# Shaping a helical minibinder against a YlxP-like protein

The target, a YlxP-like protein: MYTETAVFDLLLPGDSRSLKQKRSYVRPIIAMLKKYEVSVAEVGFHDLHGRAQIGVAAVAAEPSQARAVVDTCEHQVAGRPEVELLSVKRRLYGEDD

The starting minibinder, 63 residues long: SNRRTAERYAELFKVYVDAHMKLLKGKGEKAKESAEGLADYKDALVKSFKMMARIGRIMLAES

In silico complex, binder last:
């Protein structure tokens, strides 16, 4: 049993000047990621309107499977034109962690 | 700040736990269907508990 976690650090558009405007950018990203076999939530920068941190976790029988699900999530977020993916922090947990 | 760091760990840990609960719920439904499904559920339950405890200890050591 293996678990891959990732934290996506996002820069939101310059017109994100309120938490309401931030939610309009973040909610569609979370909804998109929920289509994959992951748990997802906003995990940081809740009080910042220009930044967001989104956490995901994927559990699989094999480490390559857990990594592949998170790779897909990363590619989808990186391809999103409205936001900039500043960094990704990933960690694999399992028998060899 | 240390408080904000601790809040981030708690939120990430919740994401981790939710992923494991989703797995266990699916296996729990299959456990009703066969002896093999029940054995798989019991094994997954033990492994998930051990991993959650390990991750909790790591997060406490880093906080």
């Amino acid at each position: 049993m293996y678990t891959e976690t990732a934290v996506f650090d996002l820069l939101l558009p310059g017109d994100s000047r309120s938490l309401k405007q931030k939610r309009s950018y973040v909610r569609p990203i979370i909804a998109m990621l929920k289509k994959y076999e992951v748990s997802v939530a906003e995990v940081g920068f809740h009080d910042l309107h220009g930044r967001a941190q989104i956490g995901v976790a994927a559990v699989a029988a094999e480490p390559s499977q857990a990594r592949a699900v998170v790779d897909t999530c990363e590619h989808q977020v990186a391809g999103r034109p409205e936001v900039e993916l500043l960094s990704v922090k990933r960690r694999l947990y399992g028998e060899d962690d | 700040s240390n408080r904000r760091t601790a809040e981030r760990y708690a939120e990430l840990f919740k994401v981790y736990v939710d992923a494991h609960m989703k797995l266990l719920k699916g296996k729990g439904e299959k456990a009703k269907e066969s002896a093999e499904g029940l054995a798989d559920y019991k094994d997954a339950l033990v492994k998930s508990f051990k991993m959650m405890a390990r991750i909790g200890r790591i997060m406490l050591a880093e906080s």

The site consists mostly of β-strands and their adjoining loops. The binder's first helix lies across target strand residues including T3, V7, S39, A41, V43 and A57. Its second helix meets target M1 and the target's C-terminal stretch, from R91 to D97.

All structures here, and all verdicts on binding, are computed rather than measured. Each mutant is built from and compared with the incumbent, the best design so far. Mutations are always in the binder.

## 1. S48→Q + E62→K

In the second helix, S48 grazes target M1, and E62 forms a salt bridge with target R91. Our model suggests that the pair hinders recognition of the target. The mutant cannot be placed reliably, so its contacts are unknown. Lysine facing arginine would plausibly turn attraction into repulsion, though Q48 may contribute.

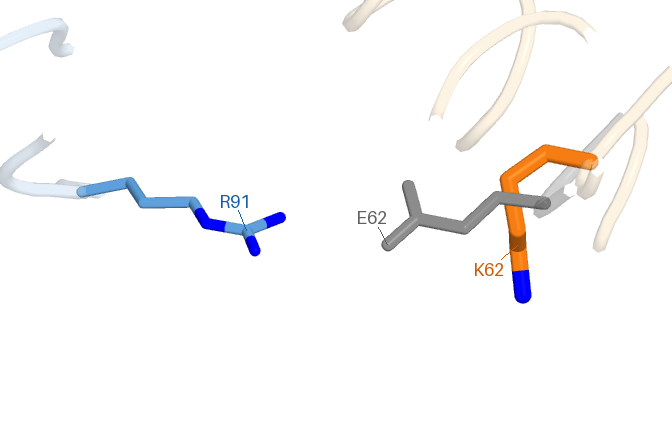
E62→K overlaid on the incumbent's pose near target R91, with the old side chain gray, the new one orange and the target blue. The close-ups each come from a single predicted structure, whose polar contacts are dashed; a bond that most other predictions lack is treated as absent in the text.

## 2. A19→I

A19, in the first helix, rests against target A57. If this mutation goes ahead, the incumbent is predicted to remain the better binder. No dependable structure emerges, but a bulky, β-branched isoleucine probably overfills a space suited to a methyl group.

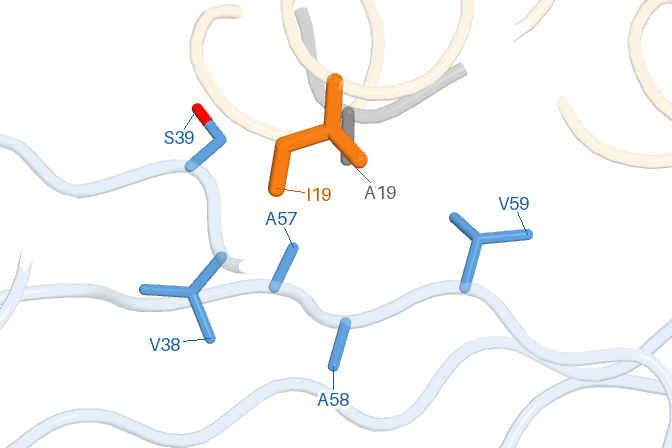
A19→I overlaid near target S39, A57 and V59.

## 3. V15→S + Y16→Q

In the first helix, V15 contacts target S39, A41 and V56, with a backbone hydrogen bond to that serine, while Y16 leans on target T3. This mutant is expected to bind less tightly than the incumbent. Its placement is uncertain; both mutations remove nonpolar surface, which may loosen packing against the strands.

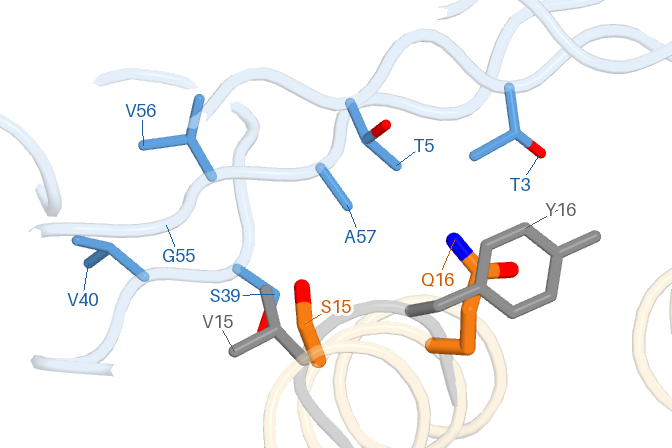
V15→S + Y16→Q overlaid near target T3, S39 and V56.

## 4. R8→M + L12→V

Earlier in that helix, R8 lies against target F45, and L12 against target V7. When both mutations are introduced, predicted binding declines. The new contacts are unresolved. The shorter valine may fall short of target V7, but its effect cannot be separated from methionine's.

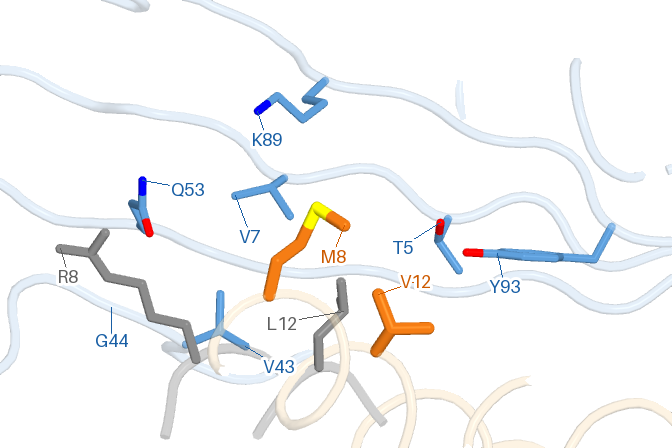
R8→M + L12→V overlaid near target V7, V43 and G44.

## 5. E11→M + Y16→K

E11, also in the first helix, touches target V43, and Y16 touches target T3. Modelling suggests that these mutations impair recognition. No convincing complex results. One possible cost is burying lysine's charge against largely uncharged strands.

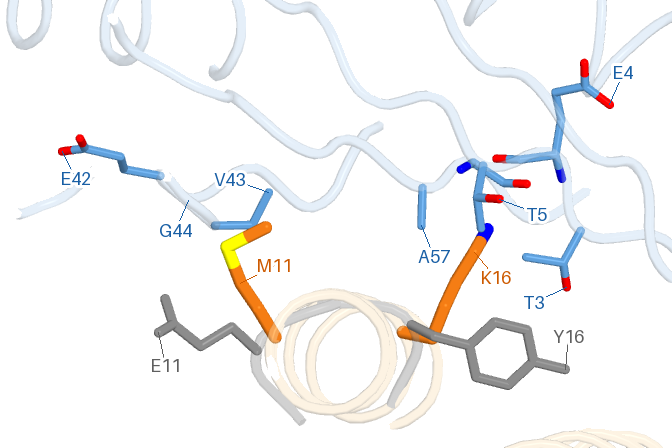
E11→M + Y16→K overlaid near target T3, V43 and A57.

## 6. V15→Y

V15 sits among target S39, A41 and V56. With tyrosine there, the incumbent is expected to stay ahead. The mutant's position is unclear, but the aromatic ring is probably too large for this spot.

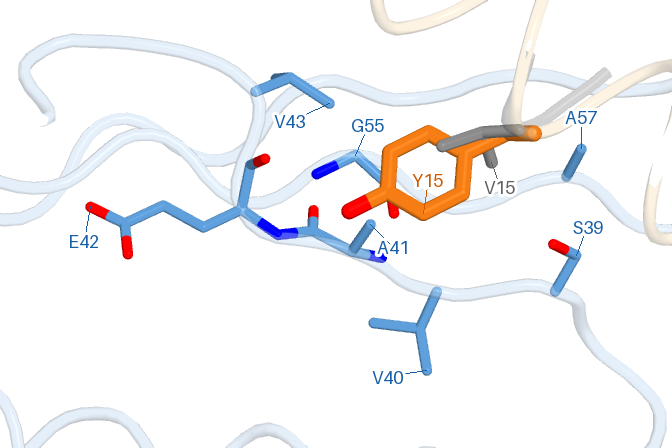
V15→Y overlaid near target S39, A41 and G55.

## 7. E62→I

Here E62, the salt-bridge partner of target R91, changes alone. The mutant is predicted to bind less tightly than the incumbent. Although its contacts are unknown, isoleucine cannot pair with a charge, which suggests that the bridge is useful.

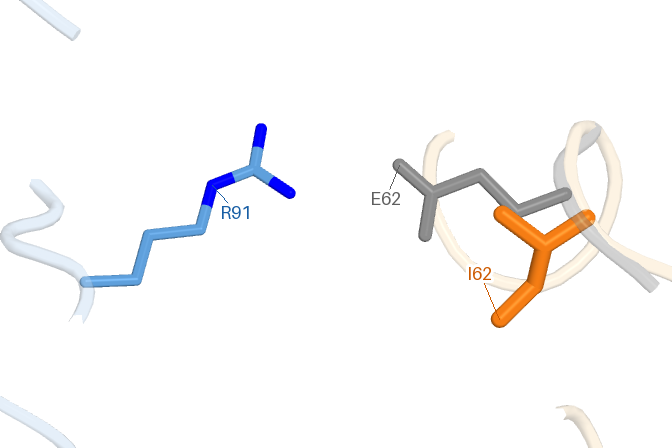
E62→I overlaid near target R91.

## 8. L12→S + D18→L

L12 covers target V7, while D18, further along the helix, only brushes target S39. With both replaced, computed binding falls. There is no trustworthy geometry to inspect. Losing leucine's hydrophobic contact is a plausible cause, as is losing a polar group beside the target serine.

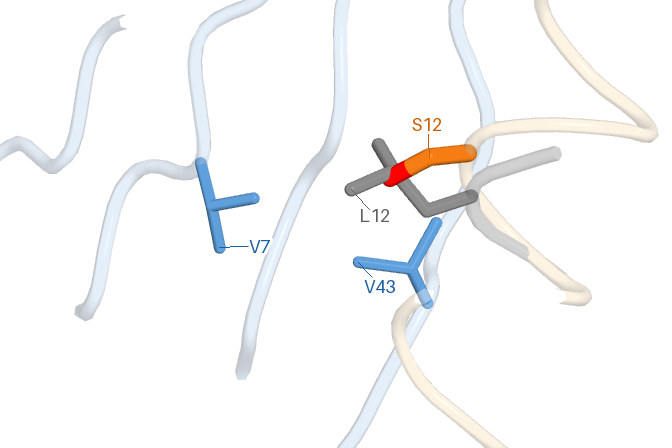
L12→S overlaid near target V7 and V43.

## 9. R8→E

This mutation reverses the charge of R8, which lies against target F45. Our model suggests that it greatly enhances recognition, and the mutant becomes the incumbent.

E8 now meets target G44. Binder R4 gains hydrogen bonds to target Q53 and the backbone of target V43, and binder L12 takes over from E11 against that valine. Binder M51 loses target M1, and binder R54 loses its hydrogen bond to the target D97 backbone. Glutamate may help orient R4, a former like-charged neighbor, though the contacts do not fully explain so large a gain.

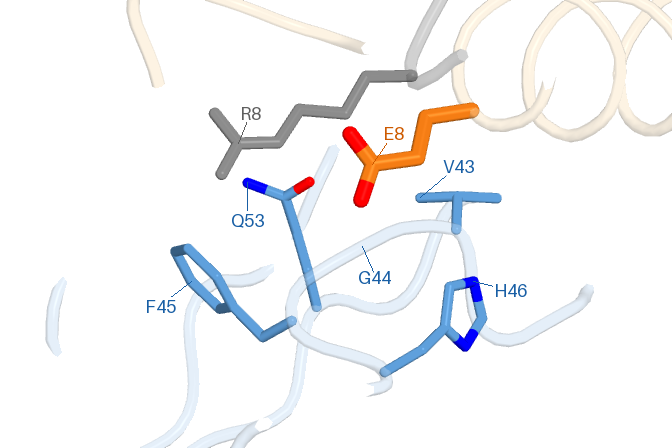
R8→E beside target G44, F45 and Q53.

## 10. S48→A

S48 makes only glancing contact with target M1. If alanine replaces it, the incumbent is predicted to be much the better binder. A48 still skims that methionine, while binder H20 loses contact with it. This small shift leaves the size of the drop unexplained.

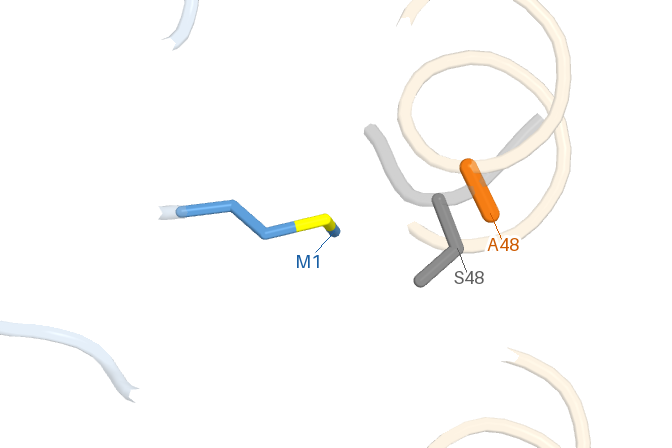
S48→A beside target M1.

## 11. A19→L + K22→M

A19 rests on target A57, and K22, a turn later, lightly touches target Y36, E37 and V38. The mutant is expected to bind far less tightly than the incumbent. It has no reliable placement. As with isoleucine, crowding at position 19 is plausible, although M22 may share responsibility.

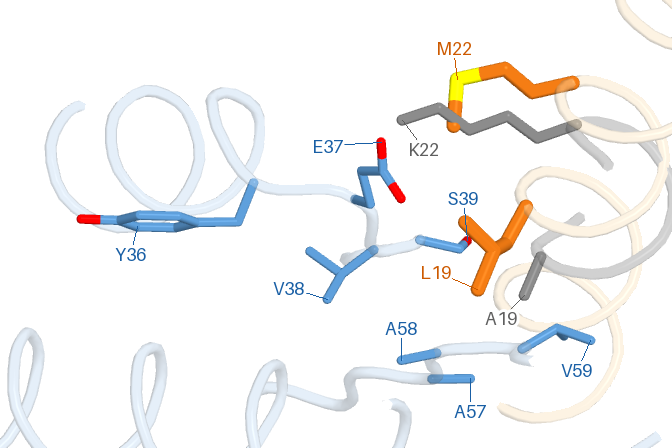
A19→L + K22→M overlaid near target E37, V38 and A57.

## 12. R4→K + K47→M

R4, in the binder's opening loop, hydrogen-bonds to target Q53 and the target V43 backbone; K47, in the second helix, contacts target M1. When both change, predicted binding declines sharply. The resulting arrangement is uncertain. Lysine may fail to reproduce arginine's hydrogen bonds, but neither mutation is tested alone.

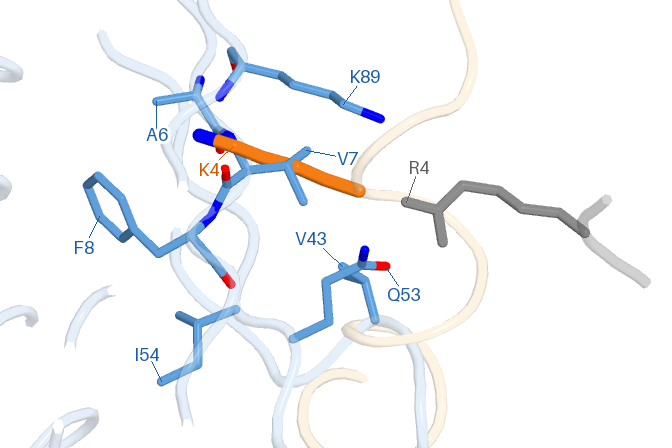
R4→K overlaid near target V7, V43 and Q53.

## 13. Y16→V + G26→R

In the incumbent, Y16 lies over target T5 and A57, while G26, late in the first helix, has no lasting target contact. Modelling suggests that the pair greatly improves recognition, and both mutations are carried forward.

R26 forms a salt bridge with target E37, and V16 just skims target T3, T5 and A57. Binder V15 reaches target A57, and binder E11 replaces L12 against target V43. Binder R4 trades its hydrogen bonds for contact with target V7. The gain could reflect the new charge pair, a helix that seats better without the ring, or both.

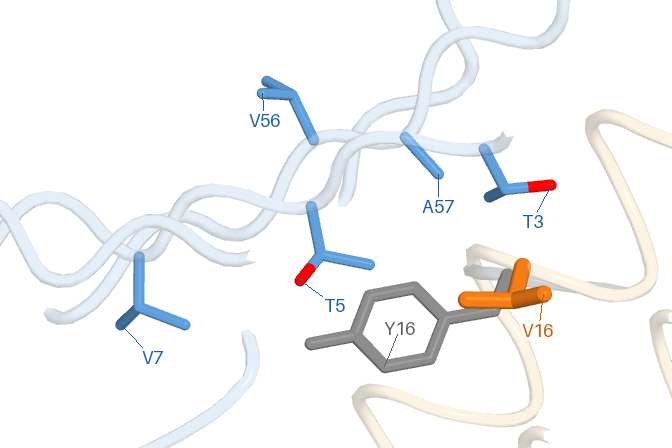
Y16→V beside target T3, T5 and A57.

## 14. R54→K

R54, in the second helix, lies against target D97 in a salt bridge. With lysine there, the incumbent is predicted to be roughly matched, and it stays in place. K54 only grazes target G94 and E95, while binder R4 gains contact with target K89. A bridge to the chain's last residue may be too exposed or mobile to add much.

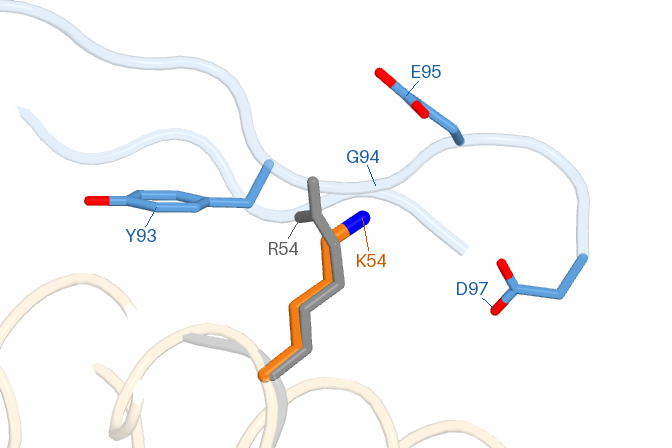
R54→K beside target G94, E95 and D97.

## 15. R4→L + V15→L

R4 touches target V7 but sits near the like charge of target K89. V15 contacts target S39, V56 and A57. This mutant is expected to bind more tightly, and it becomes the incumbent.

L4 keeps the contact with target V7, and L15 spreads over target S39, V40, A41 and G55. Binder E8 gains a hydrogen bond to target Q53, while binder L12 and V16 settle against target T5 and T3, respectively. Relieved repulsion and fuller packing may both contribute.

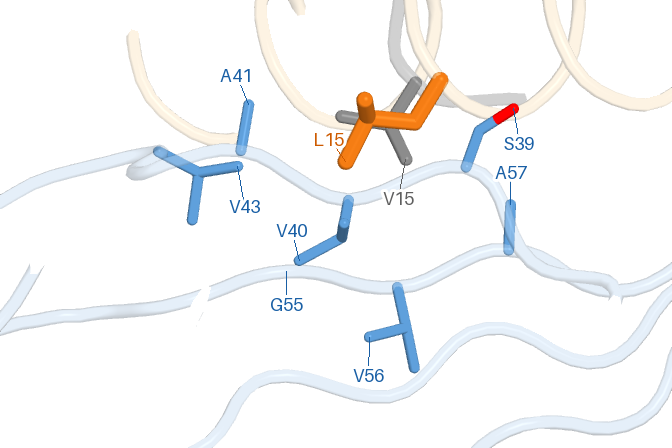
V15→L beside target S39, V40, A41 and G55.

## 16. L15→S

L15 spans target S39, V40, A41 and G55. When serine is introduced, modelled binding declines. Of those partners, S15 keeps only target S39. Binder L12 gains target G55, but binder E8 loses its bond to target Q53. Together with the tyrosine result, this suggests that position 15 suits a medium-sized hydrophobic side chain.

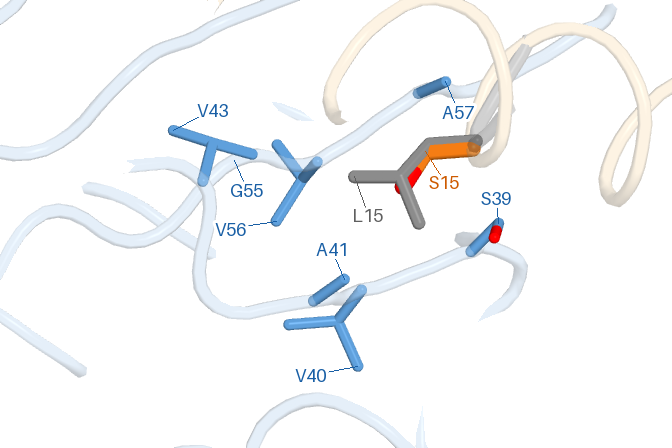
L15→S beside target S39, V40, A41 and G55.

## 17. L15→N + M59→L

L15 covers that same patch, and M59, in the second helix, brushes target T5 and Y93. Our model suggests that the pair severely hinders recognition. No clear binding mode appears. Asparagine is close to leucine in size but polar, so burying it is probably costly; L59's share is unknown.

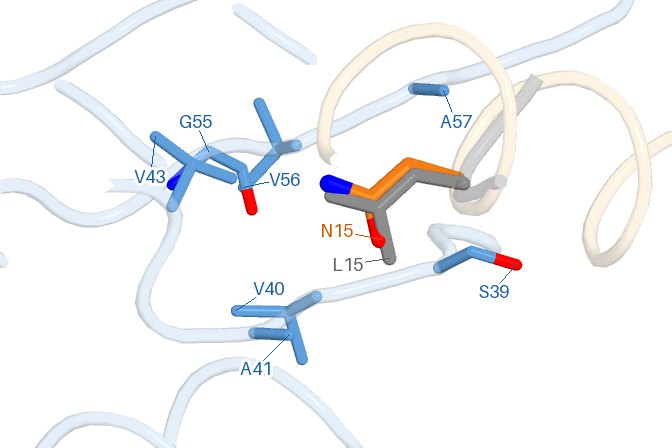
L15→N overlaid near target S39, A41 and G55.

## 18. N2→Q + L12→S

N2, in the opening loop, touches target K89, and L12 covers target T5 and V7. If both change, the incumbent is predicted to be by far the better binder. Q2 keeps its partner, but S12 scarcely reaches target V7. At target S39, binder D18 loses its packing and hydrogen bond, and a backbone hydrogen bond passes from binder A19 to L15. Losing leucine may unseat the helix, though the pairing prevents a firm assignment.

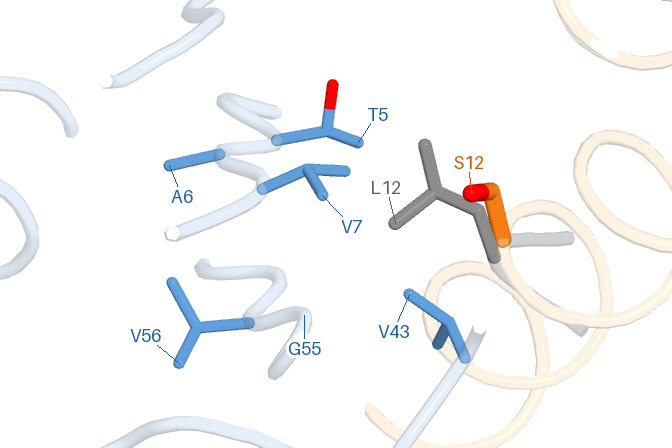
L12→S beside target T5 and V7.

## 19. L4→Y + H20→R

L4 contacts target V7. H20, in the first helix, lies against target M1 and V59 and hydrogen-bonds to target T3. The mutant is expected to bind far less tightly than the incumbent.

Y4 touches target V7 and K89, while R20 keeps target T3 and V59 but loses M1. Binder D18 and A19 lose their hydrogen bonds to target S39; binder L15 gains a backbone bond there but leaves target A41. Either larger side chain could be displacing the helix.

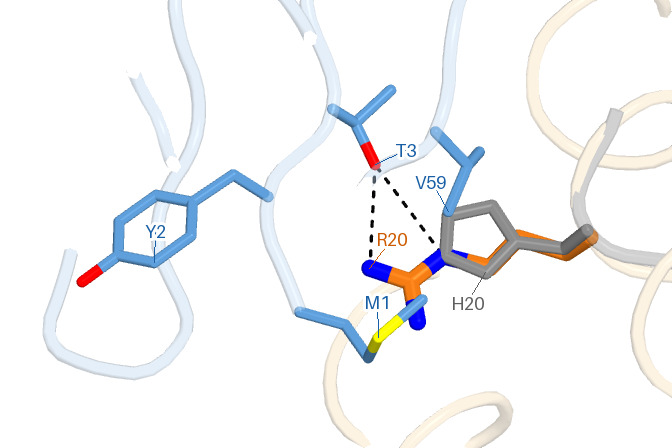
H20→R beside target M1, T3 and V59.

## The final design and what the target wants

The best design by prediction is mutant 15, which carries R4→L + R8→E + V15→L + Y16→V + G26→R and ranks far above the start.

Its sequence: SNRLTAEEYAELFKLVVDAHMKLLKRKGEKAKESAEGLADYKDALVKSFKMMARIGRIMLAES

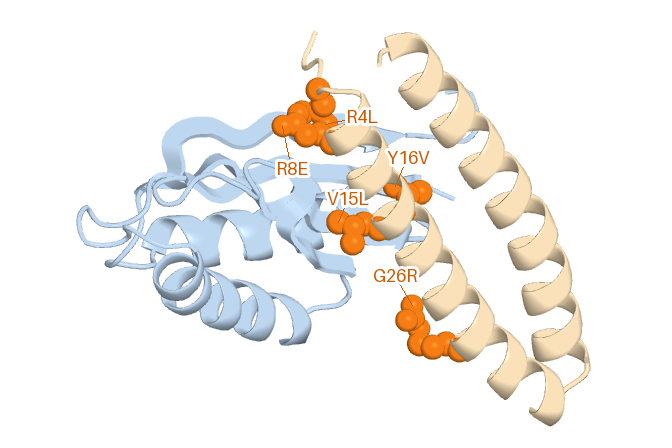
The final complex, with the target pale blue, the binder pale orange and side chains that differ from the start as orange spheres.

The predictions favor a first helix with a closely fitted nonpolar face: leucine at 12 over target T5 and V7, leucine at 15 over target S39 to A41, and a small alanine at 19 against target A57. Leucine at 4 and valine at 16 also fit, though each arrives with another mutation. Binder D18 and H20 add hydrogen bonds to target S39 and T3.

Around that face, the predictions favor glutamate at 8 near target Q53, the clearest single gain, and glutamate at 62 opposite target R91. Arginine at 26 complements target E37, although its contribution is not isolated. Serine is preferred to alanine at 48, beside target M1, while position 54 accepts arginine or lysine.

They argue against bulk at 19, tyrosine or small polar residues at 15, and removing the acid at 62. On the weaker evidence of paired mutations, they also discourage shortening binder L12 or enlarging positions 4 and 20 together.